Shaping a minibinder against a bacterial MoaD/ThiS family protein

The target is a bacterial member of the MoaD/ThiS family, a group of small proteins known as sulfur carriers.

Target sequence: MCWKRSGSSRDKLANAEKQPLIHRINVPSTMRHLSGGEEWVEVEGNSVRQVIRNLDQLYPGFLDKLMKDGRMAPGVAVAVDGVVTNGLLLPLEKPCELFFIPAIGGG

The binder begins as a helical protein of 74 residues: SLEEFKKIAEELLEKAKEDPQLYQLVQKFLNYIEEKIKKIENGGGEEEEKIEEIIASVLEDLIEEVEKLEKKKQ

Predicted complex (target, then binder):
Amino acid sequence: MCWKRSGSSRDKLANAEKQPLIHRINVPSTMRHLSGGEEWVEVEGNSVRQVIRNLDQLYPGFLDKLMKDGRMAPGVAVAVDGVVTNGLLLPLEKPCELFFIPAIGGG
Amino acid sequence: SLEEFKKIAEELLEKAKEDPQLYQLVQKFLNYIEEKIKKIENGGGEEEEKIEEIIASVLEDLIEEVEKLEKKKQ
């Protein structure tokens, strides 16, 4: 247990995010009421999951719309810099543009 | 260190076997770590600190998901 002398575990995690990656999030029109009408929102995160959680902290309601059981909600996809991905927990190494896309029924 | 994160990810992979989607995500993440280790051994320097911070942050999220899976079993 010797390594914890640098402070609390939360302090270590905060230091890990001292230079956060800030991403641009396109809010689909069906969810734009959650962001107060804003089409683009800037949110930090090292993964899509973190981005969604941080977006929900700024604008409560996005987490329930975008995720279920730690995965993308049914009928919602995400595109990172134009590439659709299933990897909510994959790292984001640079500032990205994220689009949340209603995939089924919303067309 | 990346080697320590790799060991942790390998342990998570074993625990994630019952959830195919999580298993695939952990496997992809482990492959990502291995690629970064190889790249750093071939001469990467300044990127190592940033990559380690990102991997540590995402690894913490993976640990949470695996712990949720283990709680559901009980």

The site consists mostly of loops. It takes in the target's stretch from Asn86 to Glu93, which includes Leu88, Leu89, Leu90 and Pro91, along with Leu21, Asn46, Arg71 and the helical residues Arg49 and Gln50. The binder faces it with its second and third helices.

Every structure and effect described here comes from computer prediction, with nothing measured. Each variant alters the binder and is compared with the working design, the best one so far.

What happens when the starting design receives p.Gln21Phe and p.Tyr32Phe? Predicted binding is stronger, and this variant becomes the working design. Both positions lie in the second helix. Phe21 rests against the target's Arg71 without glutamine's hydrogen bond, while Phe32 stays against the target's Pro91 and Glu93 but loses the hydrogen bond to Glu93. This comparison alone cannot divide the credit.

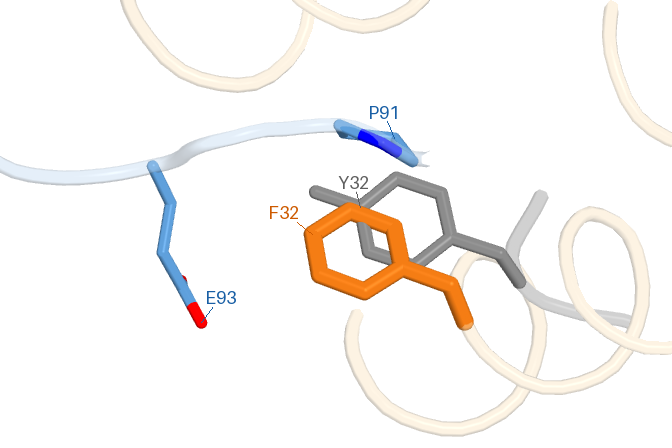
The p.Tyr32Phe change beside the target's Pro91 and Glu93, with the old side chain gray, the new one orange and target residues blue. In every panel, a dashed line is a polar contact in that particular model; the text follows the consensus of the predictions, so the two can differ.

What does the reversal p.Phe21Gln do by itself? It comes out behind in the prediction, so Phe21 stays. Glutamine regains its hydrogen bond to the target's Arg71 but does not lie against it as the ring does. This isolates a benefit from Phe21, plausibly because an aromatic face suits arginine's flat, charged end.

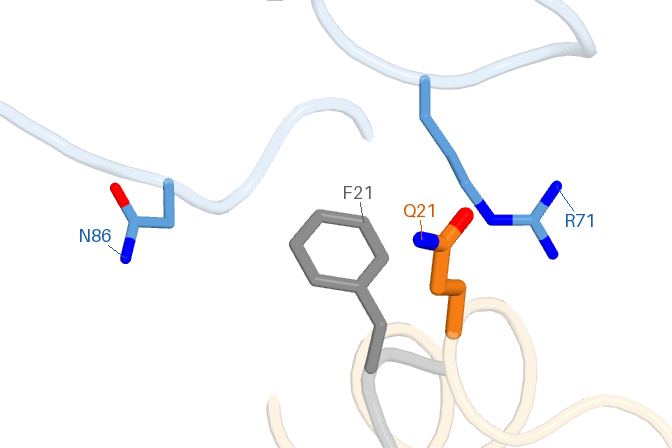
The p.Phe21Gln change with the target's Arg71 and Asn86.

How does the pair p.Phe21Asp and p.Glu64Trp fare? It is predicted to destabilize the complex greatly and is dropped. Asp21 forms a salt bridge with the target's Arg71, but in the third helix Trp64 gives up a salt bridge to the target's Arg49 and only grazes it. The binder's Ser57 also loses its hydrogen bond to the target's Asn46. Either change could be responsible.

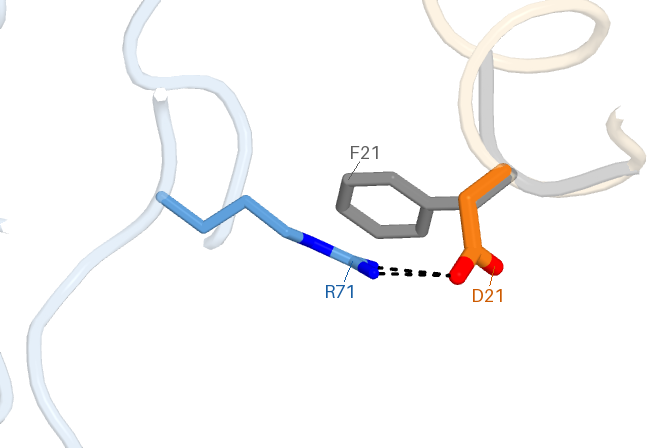
The p.Phe21Asp change beside the target's Arg71, with the old binder laid onto the new pose.

What follows from p.Lys50Trp and p.Asp61Trp, both in the third helix? Predicted binding is far weaker, and neither is kept. The binder's Lys50 touches the target's Leu21, and its Asp61 hydrogen-bonds to the target's Gln50 and touches Leu89. The variant cannot be placed reliably, so its contacts are unknown. A bulky ring may fit poorly where Asp61 meets polar partners, but that is conjecture.

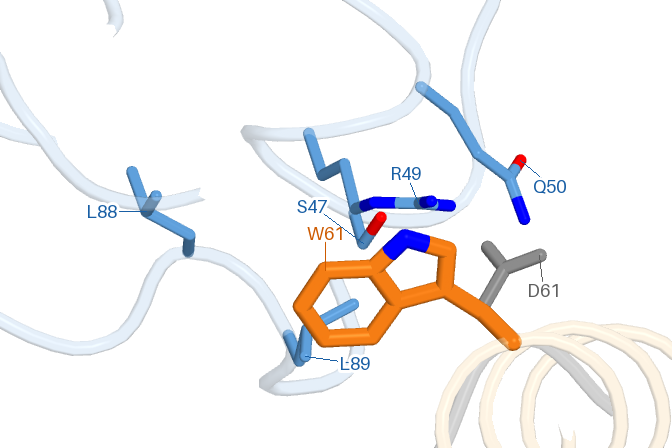
The p.Asp61Trp change near the target's Arg49, Gln50 and Leu89, with the variant laid onto the earlier design's pose.

What is the effect of p.Lys28Met with p.Glu67Gln? The pair is predicted to be beneficial, and both enter the working design. In the second helix, Met28 keeps lysine's contact with the target's Leu90 and adds Gly87, while position 67 has no lasting target contact either way. An uncharged, flexible chain probably suits this nonpolar patch, though the changes are not tested separately.

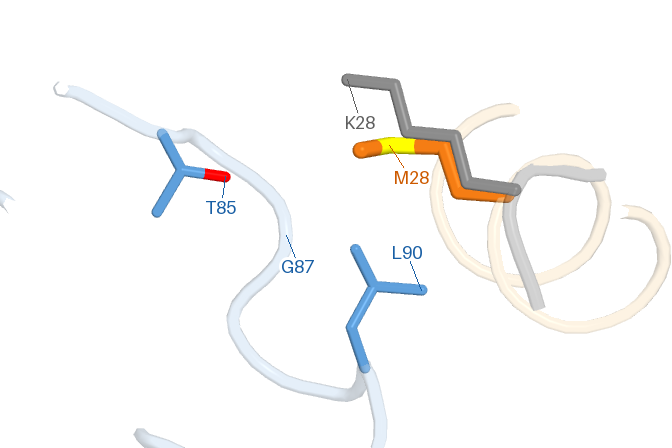
The p.Lys28Met change with the target's Thr85, Gly87 and Leu90, the old binder laid onto the new pose.

Does p.Phe21Tyr make a difference? It is predicted to be neutral, and phenylalanine remains. Tyrosine still lies against the target's Arg71 and adds a hydrogen bond to the backbone of Asn86. The shared ring appears to be what counts.

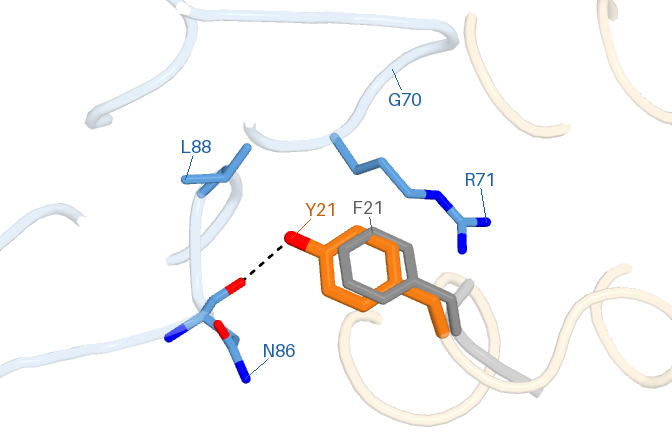
The p.Phe21Tyr change among the target's Gly70, Arg71, Asn86 and Leu88.

What about p.Leu25Asn, in the second helix? It is predicted to stabilize the complex and is carried forward. Leucine simply touches the target's Gly87. Asparagine keeps that contact, adds Leu89, and hydrogen-bonds to the backbone of Asn86, Leu88 and Leu89; the binder's Phe21 also reaches the target's Leu88. Loops often leave backbone groups unpaired, and an amide that both donates and accepts hydrogen bonds seems to satisfy them here.

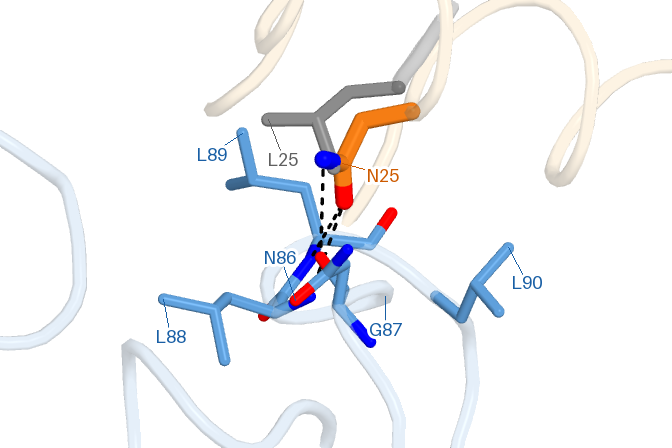
The p.Leu25Asn change beside the target's residues Asn86 to Leu90.

How do p.Asn25Asp and p.Leu62Met compare with that design? They come out far behind in the prediction and are discarded. Asp25 touches the target's Leu89 but loses the backbone hydrogen bonds, whereas Met62, in the third helix, meets Leu89 just as leucine does. Position 25 is the likelier cause, though it is not isolated: aspartate resembles asparagine in shape, but carries a charge and cannot donate hydrogen bonds.

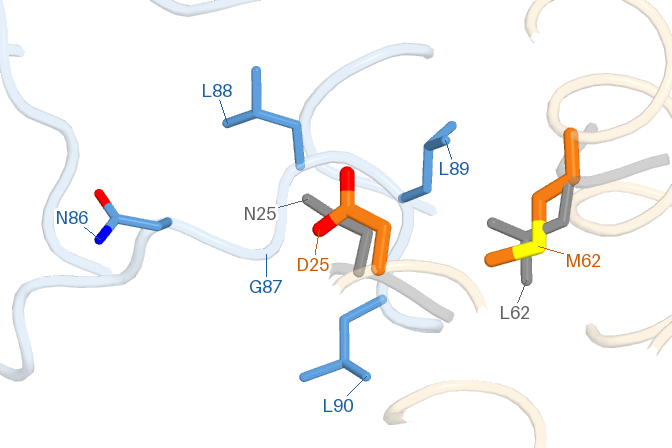
The p.Asn25Asp and p.Leu62Met changes with the target's residues Asn86 to Leu90.

What does p.Glu65Met do in the third helix? Predicted binding is about the same, so glutamate stays. A salt bridge to the target's Arg49 gives way to packing against Arg49, Gly70 and Leu89. The gain and loss may roughly cancel.

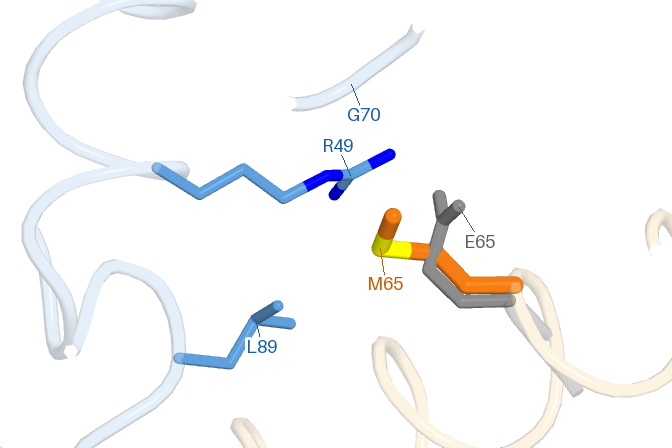
The p.Glu65Met change with the target's Arg49, Gly70 and Leu89.

And if p.Glu65Met is combined with p.Lys50Arg? The pair is predicted to be neutral and is not adopted. Met65 makes the same trade as before. The binder's Lys50 has no persistent contact in the current working design, and arginine merely brushes the target's Leu21.

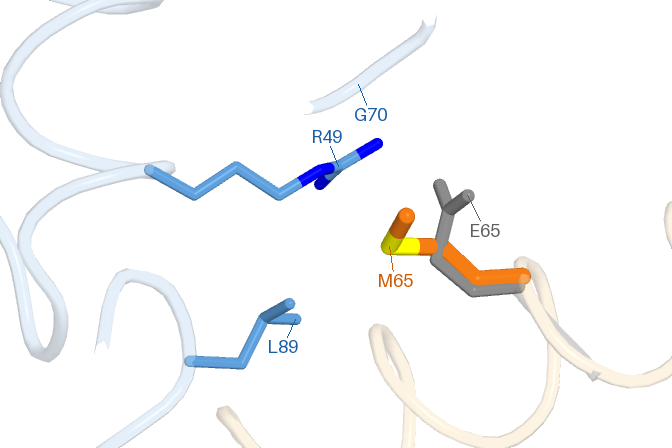
The p.Glu65Met change in the paired variant, beside the target's Arg49, Gly70 and Leu89.

How does p.Lys50Arg behave alone? The prediction hardly moves, and lysine remains. Arginine now hydrogen-bonds to the backbone of the target's Gln19, while the binder's Ile51 loses touch with the target's Glu93. Arginine's partner differs between these two variants, which suggests a loose position at the rim.

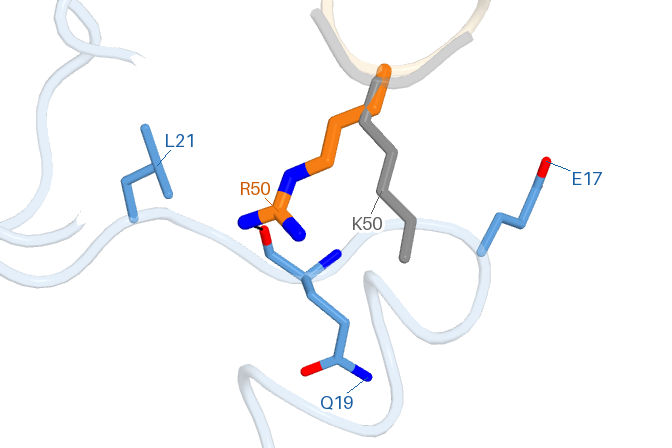
The p.Lys50Arg change near the target's Glu17, Gln19 and Leu21.

What results from p.Ile54Ser, in the third helix? It is predicted to be deleterious, so isoleucine is retained. Ile54 spans the target's Leu21, Asn46 and Pro91, but serine reaches only Asn46. The small polar side chain probably leaves a nonpolar space unfilled.

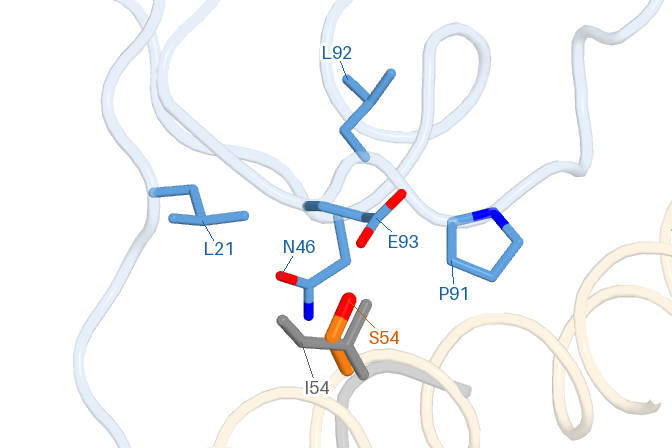
The p.Ile54Ser change among the target's Leu21, Asn46, Pro91, Leu92 and Glu93.

How do p.Ile51Val and p.Leu59Thr affect the same helix? Predicted binding is essentially unchanged, and neither is taken up. The shorter Val51 scarcely reaches the target's Glu93, which isoleucine touches, and position 59 has no regular partner before or after. Ile51's contact seems to contribute little.

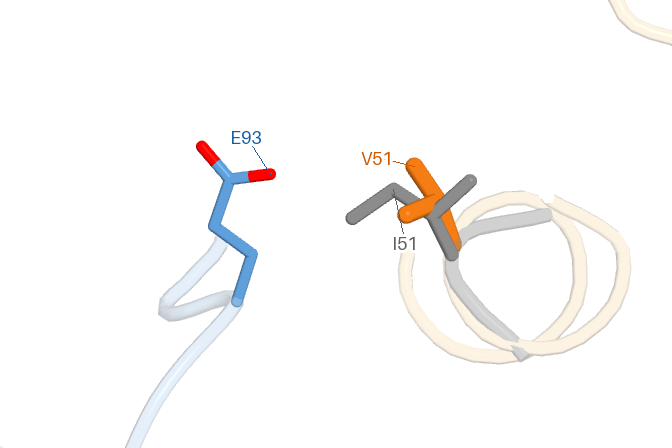
The p.Ile51Val change beside the target's Glu93.

What happens with p.Asp19Ser, in the loop before the second helix? It is level with the working design in the prediction, and aspartate stays. Serine loses the salt bridge to the target's Arg71 and finds no replacement. Such a bridge may be worth little if water competes for both charges.

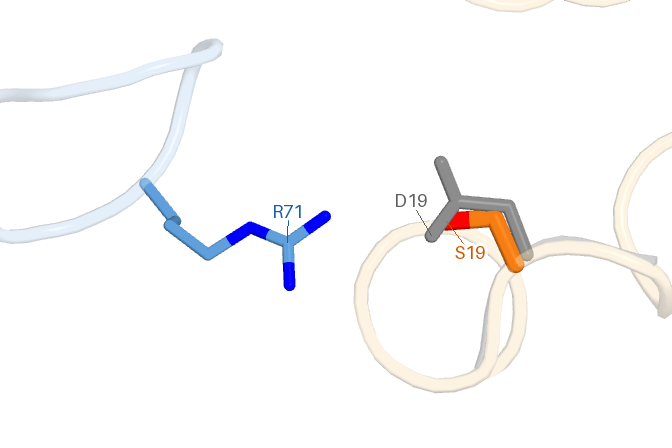
The p.Asp19Ser change beside the target's Arg71.

What of the charge reversals p.Glu35Arg and p.Glu41Lys? They are predicted to be neutral and are left out. Both lie in the second helix, and neither position holds a contact with the target before or after, which is consistent with the result.

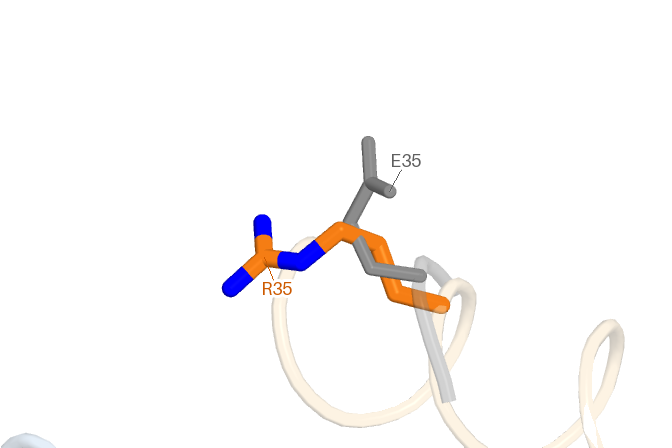
The p.Glu35Arg change, with no target residue close enough to be drawn.

Where does p.Ser57Phe with p.Lys68Leu lead? Predicted binding is much weaker, and the working design stands. In the third helix, Phe57 still touches the target's Asn46 but loses serine's hydrogen bonds to Asn46 and Gln50. The binder's Ile54 and Asp61 also lose packing against the target's Leu21 and Arg49, respectively. Leu68 removes a positive charge near Arg49, which should ease repulsion, so suspicion falls on the bulky Phe57, without proof.

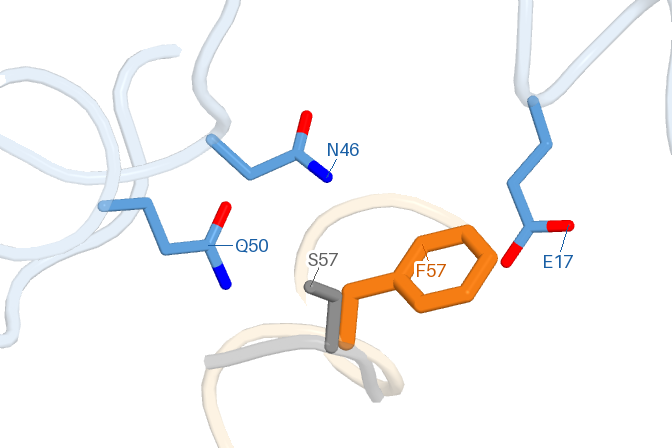
The p.Ser57Phe change with the target's Glu17, Asn46 and Gln50.

What is the result of p.Phe29Tyr with p.Phe32Lys? The pair is predicted to be neutral and is not carried forward. In the second helix, Tyr29 keeps a ring against the target's Pro91, while Lys32 loses phenylalanine's contacts with Pro91 and Glu93. The contacts do not explain why that loss is tolerated.

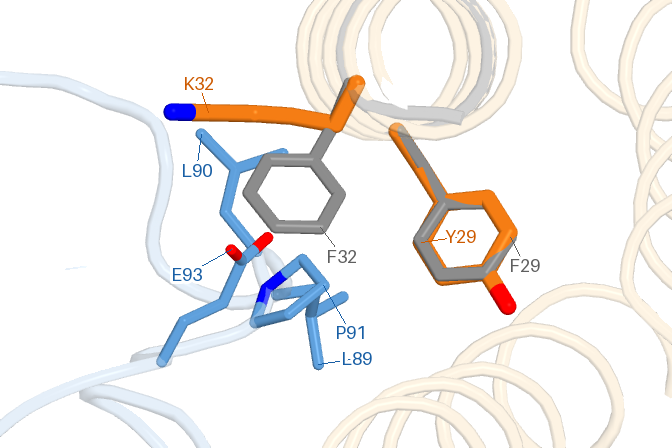
The p.Phe29Tyr and p.Phe32Lys changes with the target's Leu89, Leu90, Pro91 and Glu93.

The best design overall carries p.Gln21Phe, p.Leu25Asn, p.Lys28Met, p.Tyr32Phe and p.Glu67Gln. Its predicted binding is far stronger than the starting design's, and its interface is modelled with confidence.

Final sequence: SLEEFKKIAEELLEKAKEDPFLYQNVQMFLNFIEEKIKKIENGGGEEEEKIEEIIASVLEDLIEEVQKLEKKKQ

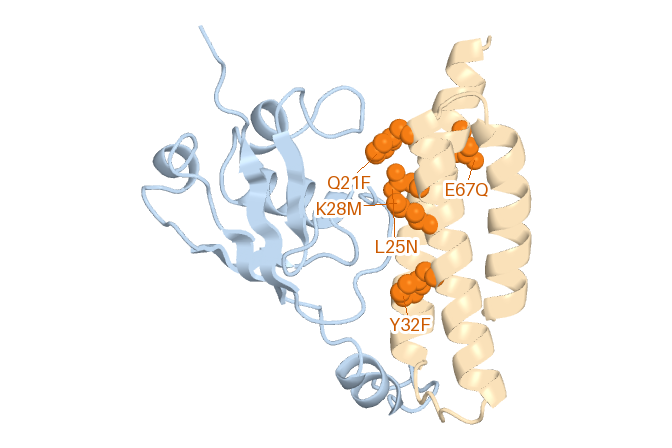
The whole final complex, with the target pale blue, the binder pale orange and side chains that differ from the start as orange spheres.

The predictions most clearly favor an aromatic ring at binder position 21 against the target's Arg71, asparagine at 25 to pair with the backbone of the Asn86 to Leu89 loop, and a sizeable nonpolar side chain at 54 between Leu21 and Pro91. Evidence from paired changes also favors methionine at binder position 28 by the target's Leu90, a small hydrogen-bonding residue at 57 by Asn46 and Gln50, and aspartate at 61 by Arg49 and Gln50. The binder's Phe29, Val58 and Leu62 cover the target's Leu89 to Pro91, although their individual worth is untested.

The predictions argue against glutamine at binder position 21 and serine at 54 and, less certainly, against aspartate at 21 or 25 and bulky rings at 57, 61 or 64. Binder positions 19, 32, 51 and 65 tolerate losing their original contacts in the variants tried, so well-fitted packing and backbone hydrogen bonds look more valuable here than extra salt bridges.